A single tryptophan stands out at this site on a bacterial DUF4326 domain-containing protein. It shares the surface with three arginines, a lysine and a short stretch of helix, and the binder facing them is a 115-residue nanobody. The structures and the effects on binding described here all come from computation, and none has been checked at the bench.

The target sequence: MTPQRIQRKRTKGWRMPPNTVSVTRPGKWGNPFTGVAAAANFKTWLAGNPVLNIHAGRPPSAEAIRAELAGKNLACWCKVGEPCHGDVLLEVANS

The starting nanobody: EVQLVESGGGLVQTGDSLRLSCAASGSDLSGYAHAWFRQAPGKQRELVARVFEDDNTNYADFAKVRFTISRDTAKQTVYLQMSSLRPEDTAVYYCAVWDYDDDYWGQGTQVTVSS

Predicted structure:
């Protein structure tokens, strides 16, 4: 099965699918950037950017992302089709 | 509504240690990420350290060896233990917490390190 970005929902009865990691902000995989450019800043940050490191600290390495997230679905609140840091993590984890 | 009050700042000398505290009220923060930021005059606010909801931590390079973030969920308090302080650590230190959508910030506490 190809790992996918999953939209978390707040509807009663919704449950996290198996083999899925939440990448929301309180957790270590949350996007430290906010606003309309949040996903773009996240991508630039993961690729290395000393200015973005001032706000967010050093990004996780590609090796760490693969070790923890490869082969897993990634859940976030973003709607399917919206730009999302979860898409960035999914790409890095499985490439 | 979450409210954060920092304390423990002050004037210290190079080489001293200092522990900052951030007391939270308004809700149980065990499900939040916590962080300390600092801002020196004329500089951009920068991350010092953070602890995620699962207790994983992340430190700025300048802080990795000398500073430790911790939290006591029973007391709803986050700490920053600072050791081997240097004049360049002089800044206002801010406590921050966040959940999925919302960020909450304290008022800041001044740390001044004299040579």
């Amino acid at each position: 099965m190809t790992p996918q970005r999953i939209q978390r929902k707040r509807t009663k009865g919704w449950r996290m699918p198996p083999n899925t990691v939440s990448v929301t902000r309180p957790g270590k995989w949350g996007n430290p950037f906010t606003g309309v450019a949040a996903a773009a800043n996240f991508k630039t940050w993961l690729a290395g950017n000393p200015v973005l490191n001032i706000h967010a600290g050093r990004p996780p390495s590609a090796e760490a992302i693969r070790a923890e997230l490869a082969g897993k679905n990634l859940a976030c609140w973003c709607k399917v089709g919206e730009p999302c840091h979860g898409d960035v993590l999914l790409e890095v984890a499985n490439s | 509504e979450v409210q954060l009050v920092e304390s423990g700042g002050g004037l210290v000398q190079t080489g001293d240690s200092l522990r900052l505290s951030c007391a939270a009220s308004g809700s149980d923060l065990s499900g939040y990420a916590h962080a300390w930021f600092r801002q020196a005059p004329g500089k951009q606010r920068e991350l010092v350290a953070r602890v995620f909801e699962d207790d994983n931590t992340n430190y700025a390079d300048f802080a990795k060896v000398r500073f430790t973030i911790s939290r006591d969920t029973a007391k709803q308090t986050v700490y920053l233990q600072m050791s081997s302080l240097r004049p360049e650590d002089t800044a206002v230190y801010y406590c921050a917490v966040w959940d999925y959508d919302d960020d909450y910030w304290g008022q800041g506490t001044q740390v001044t390190v004299s040579s």

Residues are numbered straight along each chain, without an antibody numbering scheme. The nanobody's framework rests on the target's helical I54 and H55. Its CDR1 and CDR2 loops meet the target's P26 to K28, while CDR3 reaches R10, T24, R25 and W77. Each mutant is built from the current lead and compared with it, beginning with the starting sequence.

In CDR3, the binder's Y100 lies against the target's T24 and W77. How does predicted binding shift, if at all, with Y100W? It shifts downward. The mutant has no dependable pose, so its contacts can't be read. The larger double ring may fit poorly where tyrosine sits.

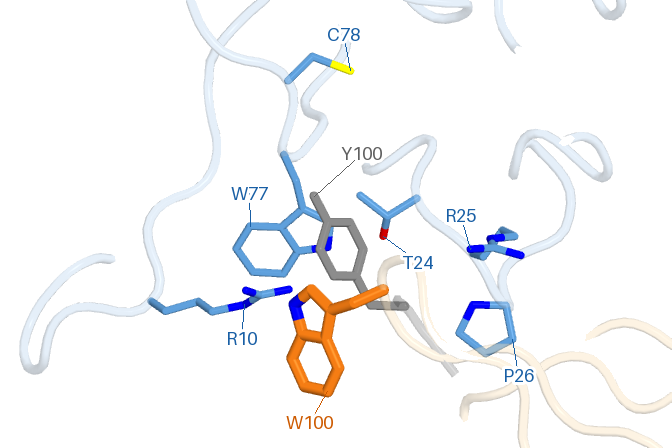
Y100W near the target's T24, R25 and W77, with the old side chain in gray, the new one in orange and target residues in blue. The close-ups each come from a single predicted structure, whose polar contacts are dashed; a bond that most other predictions lack is treated as absent in the text.

The binder's F52, in CDR2, covers the target's G27 and K28, and its D103, in CDR3, forms a salt bridge with R25. Would F52L+D103S hurt the binder's grip? Yes, it is predicted to weaken it, and the docking becomes uncertain. The pair removes both a flat ring and a charge partner, and either loss could be responsible.

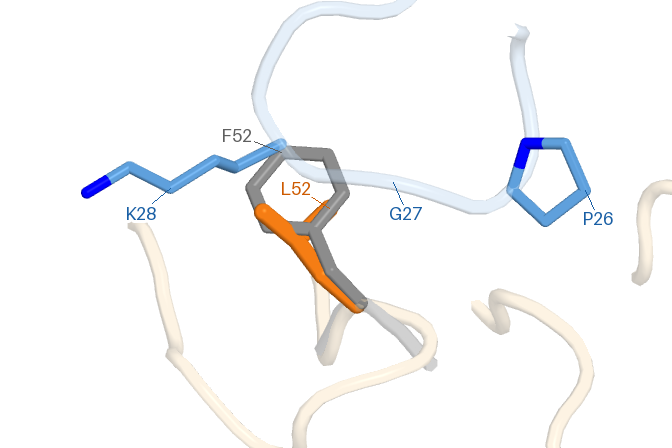
F52L overlaid on the lead's pose, beside the target's P26, G27 and K28.

Should Y100G, which takes away the side chain touching the target's T24 and W77, be avoided? Yes, predicted binding drops. No clear binding mode emerges. Glycine offers those residues nothing to touch, and it may also make CDR3 floppier.

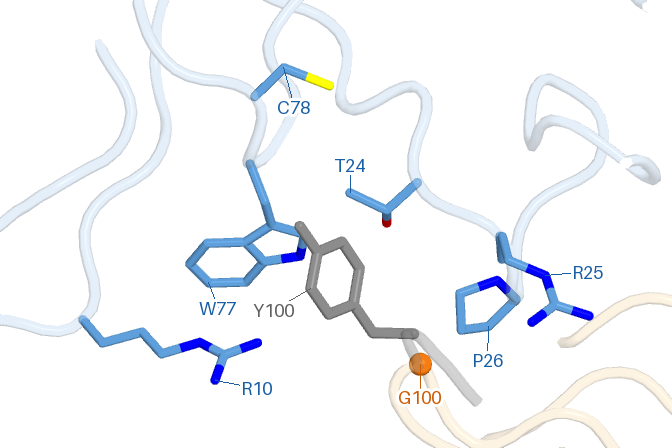
Y100G overlaid on the lead's pose, near the target's T24, R25 and W77.

The binder's R50, in CDR2, hydrogen bonds to the backbone of the target's A56, while nearby F52 rests on G27 and K28. Which way does R50L+F52W move binding? Downward, by the prediction, with no reliable placement on the target. Leucine's side chain cannot make that hydrogen bond and tryptophan needs extra room, but their effects can't be separated here.

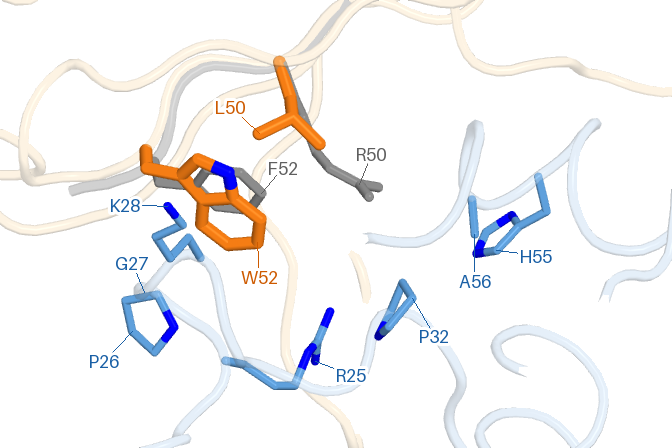
R50L+F52W overlaid on the lead's pose, with the target's G27, K28, H55 and A56.

Would F52K alone, replacing the ring that lies on the target's G27 and K28, loosen the grip? Yes, weaker binding is expected. The pose is again unsettled. A plausible reason is that lysine gives up a flat packing surface and brings a positive charge close to the target's own K28.

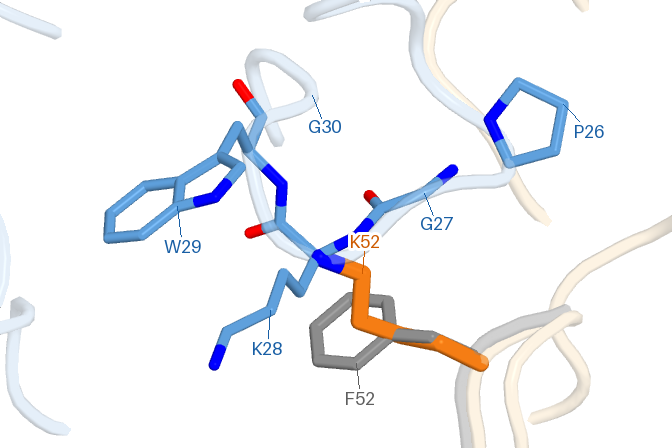
F52K overlaid on the lead's pose, next to the target's P26, G27 and K28.

The binder's W98, in CDR3, leans on the target's R25. Is W98F a swap to avoid? No, it boosts predicted binding, and this mutant becomes the current lead. The smaller ring only grazes R25 and P26, so direct contact doesn't explain the gain. Y100 now also touches the target's P26, which hints that the loop settles a little differently.

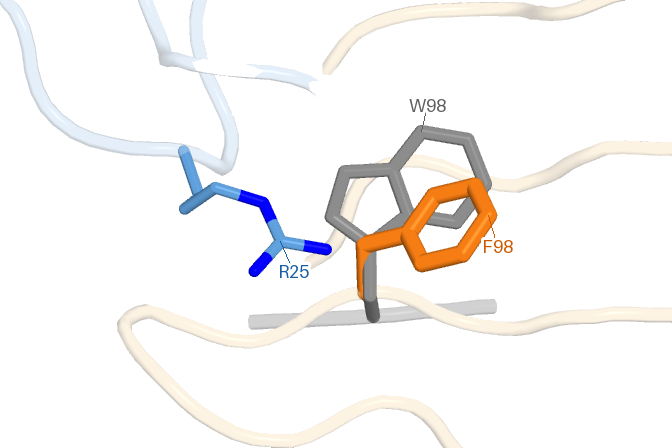
W98F beside the target's R25.

The binder's F98 now brushes the target's R25 and P26, and Y100 sits against T24, P26 and W77. How does binding respond to F98W+Y100F? The prediction shifts sharply downward, and no trustworthy pose remains. One swap undoes the previous gain and the other removes tyrosine's hydroxyl. The hydroxyl may matter, but it can't be assigned the whole drop.

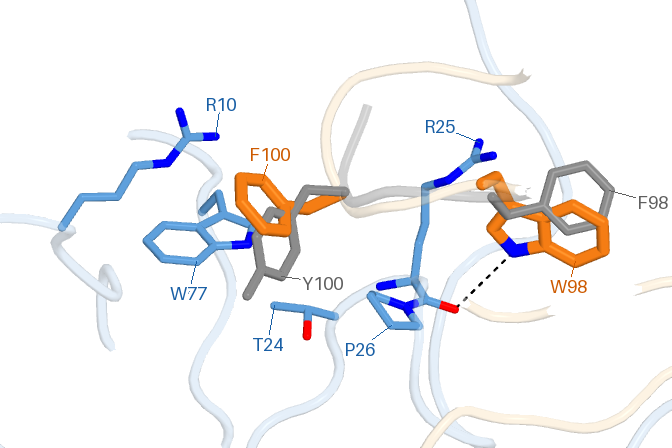
F98W+Y100F with the target's T24, R25, P26 and W77.

Would R50Y+F98Y hurt, given that R50 bonds to the target's A56 backbone and F98 lightly touches R25 and P26? Yes, modelled binding weakens a great deal, and the mutant has no well-defined position. Tyrosine may be unable to reproduce arginine's bond to the backbone, though the added hydroxyl at 98 could also contribute.

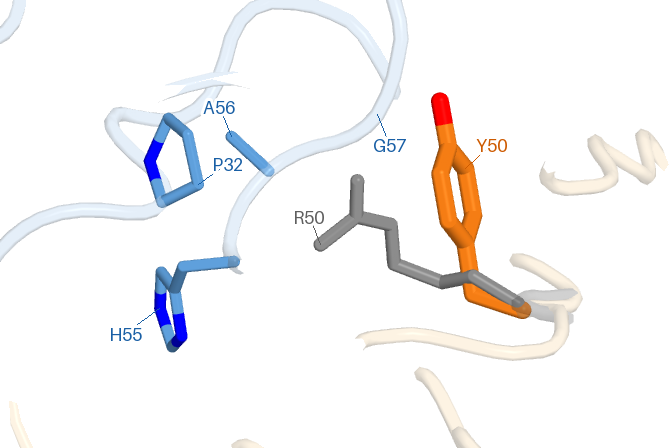
R50Y overlaid on the lead's pose, near the target's P32, H55, A56 and G57.

Should F52E+F98W be avoided, with its changes to one ring lying on the target's G27 and K28 and another skimming R25 and P26? Yes, predicted binding falls steeply, leaving the pose in doubt. Glutamate might seem a natural partner for K28, but any attraction appears too small to offset losing the ring at 52 and restoring tryptophan at 98.

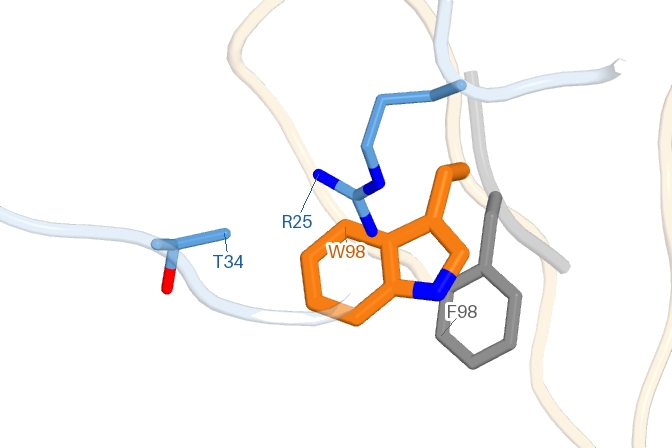
F98W overlaid on the lead's pose, near the target's R25 and T34.

R50K keeps the positive charge on the binder residue that hydrogen bonds to the target's A56 backbone. Does binding shift? It shifts far downward in the prediction, with no convincing pose. As a lone swap, this shows that charge is not enough. Arginine's longer reach and flat, hydrogen-bonding guanidinium group are probably what suit this spot.

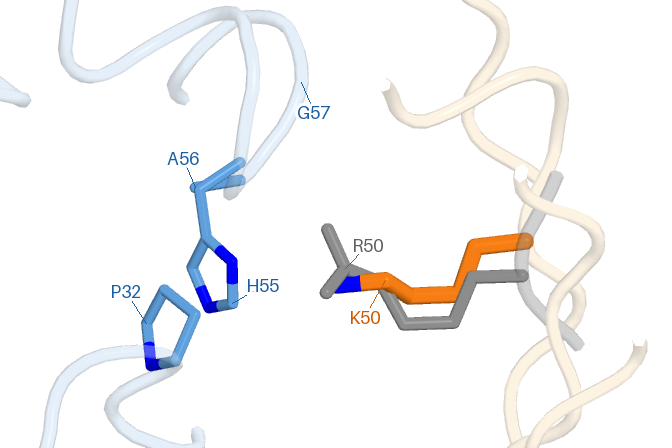
R50K with the target's P32, H55, A56 and G57.

In CDR1, the binder's G31 makes only glancing contact with the target's P26. Would G31D hurt the grip? No, predicted binding holds about steady, and the current lead stays. Aspartate touches P26 just as faintly and finds no charged partner, which suggests that this position is peripheral.

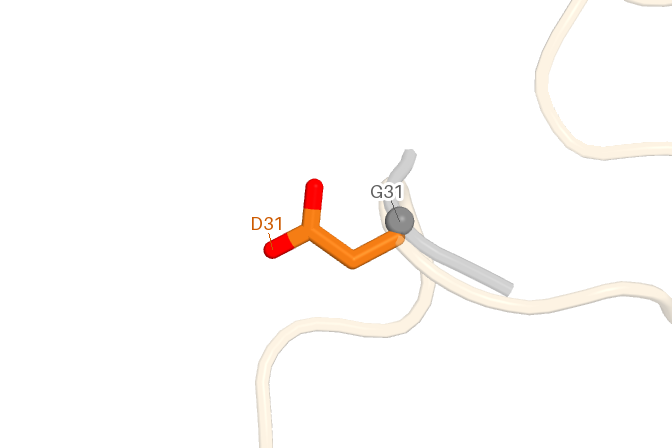
G31D, with no target residue near enough to be drawn.

Is F52T, a small polar substitute for the ring on the target's G27 and K28, best avoided? Yes, computed binding drops heavily, and the docking can't be trusted. Threonine adds no charge, so repulsion can't account for every loss at this position. The ring's broad face probably matters, since glycine leaves the target's backbone exposed for something flat to lie on.

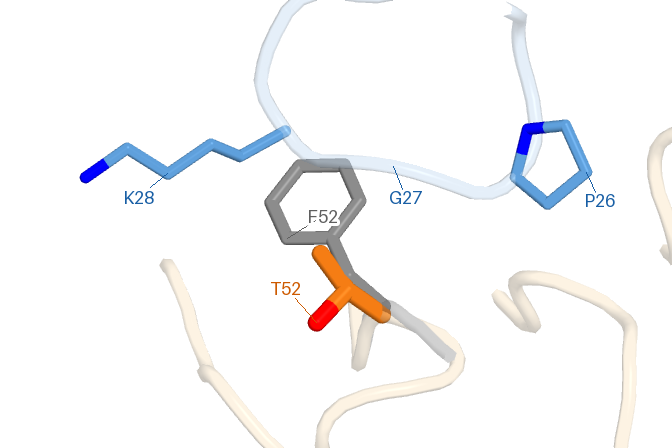
F52T overlaid on the lead's pose, beside the target's P26, G27 and K28.

The binder's E53, in CDR2, makes a backbone-to-backbone hydrogen bond with the target's P26 and packs against P26 and G27. Y100 still contacts T24, P26 and W77. What does E53D+Y100D do to binding? The prediction shifts upward, and both swaps pass into the current lead.

D53 keeps the backbone bond and the P26 packing but no longer reaches G27. D100 stays against W77 and hydrogen bonds to T24, W77 and the R25 backbone. A compact acid plausibly suits these hydrogen bond donors and the positive charge around them, although neither swap is tested alone.

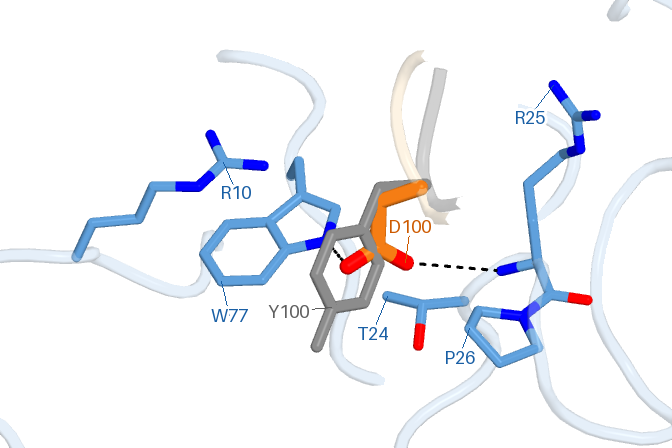
Y100D among the target's R10, T24, R25, P26 and W77.

Would F98E, which puts an acid where the ring skims the target's R25 and P26, hurt the grip? Yes, it is expected to weaken binding. E98 stays at the fringe of both residues and forms no salt bridge with R25.

Elsewhere, the binder's N58 gains a hydrogen bond to the target's A56 backbone, and D99 gains a backbone hydrogen bond to R25. D100 picks up a salt bridge with R10 while losing its bond to T24. These contacts don't explain the decline, but the ring at 98 may help support the loop.

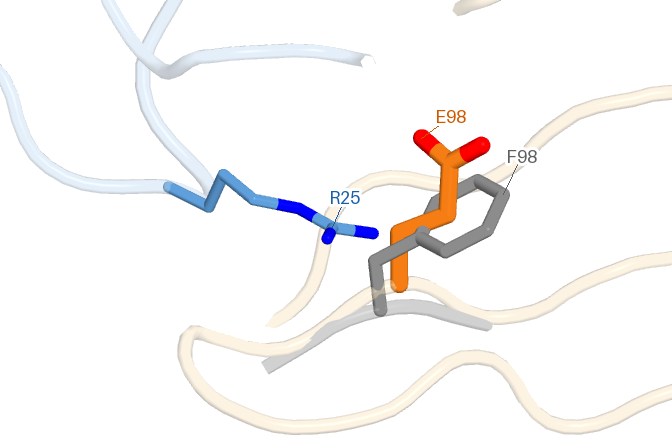
F98E beside the target's R25.

The binder's L29, in CDR1, has no lasting contact with the target. Should L29F be avoided? No, predicted binding rises, and the swap joins the current lead. F29 makes no steady contact either, so the effect is presumably indirect, perhaps through packing within the nanobody. D99 gains a backbone hydrogen bond to the target's R25, and D100 loses its bond to T24. Both changes also occur with F98E, so they can't explain the gain by themselves.

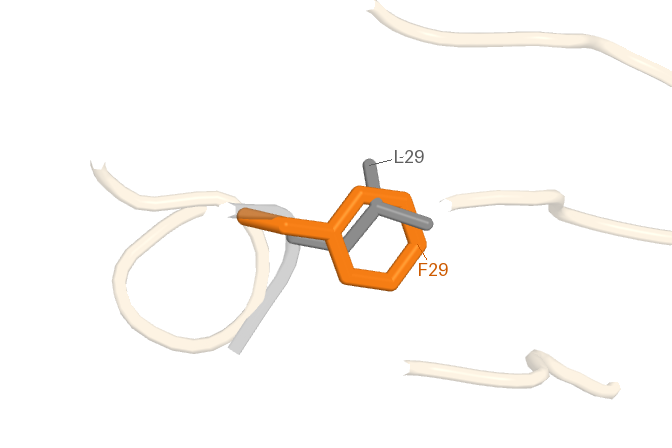
L29F, with no target residue within drawing range.

The binder's D100 now packs against the target's P26 and W77 and hydrogen bonds to W77. Where does D100F take binding? Downward, in the prediction. F100 still touches W77 and makes a backbone hydrogen bond to R25, but the bond to W77 is gone, and the framework's E46 loses contact with the target's I54. The tryptophan seems better served by a hydrogen bond acceptor than by another ring.

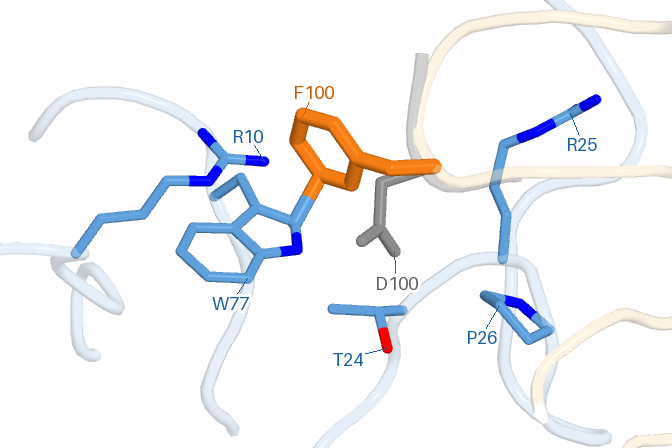
D100F with the target's T24, R25, P26 and W77.

Would F98W on its own, enlarging the ring that brushes the target's R25 and P26, hurt this version of the binder? No, predicted binding stays about level, and the current lead keeps F98. W98 packs on R25 and hydrogen bonds to its backbone, as D100 now does too, yet the added contacts bring no clear benefit. Phenylalanine's earlier advantage apparently depends on the surrounding sequence.

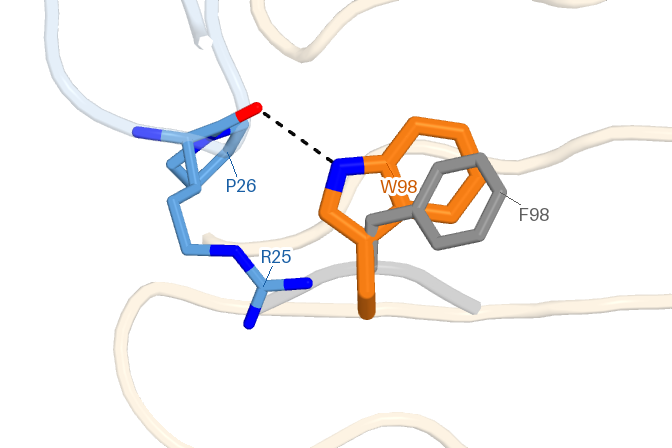
F98W next to the target's R25 and P26.

In CDR1, the binder's G31 just grazes the target's P26, while A33 packs against it. Should G31E+A33Y be avoided? Yes, modelled binding drops sharply. E31 remains marginal, Y33 lies on both R25 and P26, and F98 now packs on R25, but D100 loses its contact with P26. Since an acid at 31 is tolerated in G31D, crowding by the tyrosine is the likelier cause, though that is not tested separately.

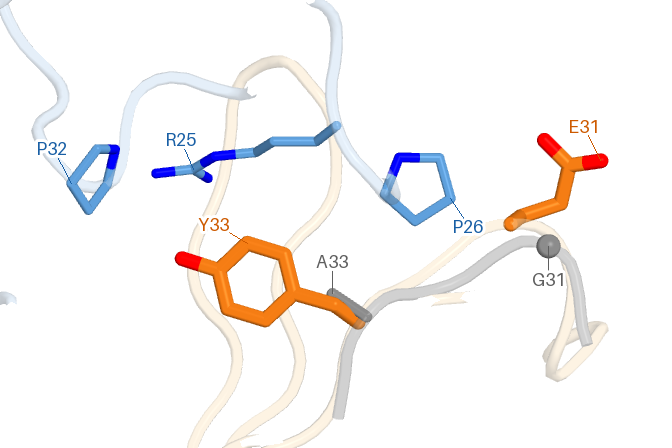
G31E+A33Y with the target's R25, P26 and P32.

How does binding shift with F52R, which sets a long, positive side chain in place of the ring on the target's G27 and K28? The prediction shifts far downward. R52 still packs on both and adds a hydrogen bond to the G27 backbone. However, the binder's E46 comes away from the target's I54, and its K64 ends up near the like-charged R58. Repulsion from K28 and a slight repositioning of the nanobody may outweigh the new bond.

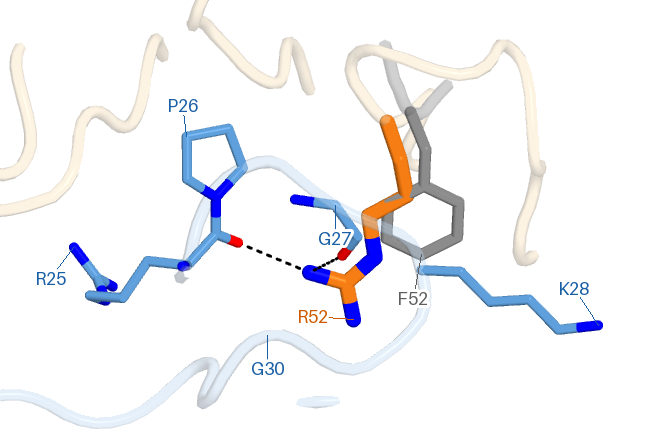
F52R with the target's R25, P26, G27 and K28.

The best design overall carries L29F+E53D+W98F+Y100D. It is predicted to bind far better than the starting nanobody, and its interface is modelled with confidence.

Its sequence: EVQLVESGGGLVQTGDSLRLSCAASGSDFSGYAHAWFRQAPGKQRELVARVFDDDNTNYADFAKVRFTISRDTAKQTVYLQMSSLRPEDTAVYYCAVFDDDDDYWGQGTQVTVSS

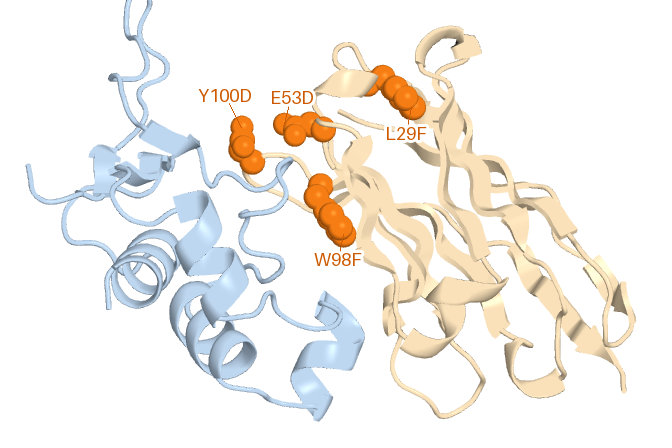
The whole final complex, with the target in pale blue, the binder in pale orange and the side chains that differ from the start as orange spheres.

For this target, the predictions favor an acidic CDR3 facing the arginines and the tryptophan. The binder's D100 hydrogen bonds to the target's W77, D101 pairs with R10 and D103 with R25, while the backbones of D99 and D102 also bond to R25. Position 98 does best with a ring, and phenylalanine and tryptophan come out about equal in the final setting.

In CDR2, the predictions favor arginine at 50 for the target's A56 backbone and phenylalanine at 52 for G27 and K28, since every mutant that replaces either one does worse. Position 53 holds the target's P26 through a backbone bond and packing. In CDR1, the favored residues are a small alanine at 33 against P26 and phenylalanine at 29, which seems to help indirectly. The framework completes the interface, with F37 on the target's H55, Q44, E46 and L47 at I54, and D61 paired with R58, though no swap tests these positions.

The predictions argue against positive or small polar side chains at 52, lysine as a stand-in for arginine at 50, an acid at 98, glycine or a ring in place of the aspartate at 100, and probably bulk at 33. They also caution against judging a swap by the contacts it adds, because several mutants gain hydrogen bonds or packing here and still show no improvement in predicted binding.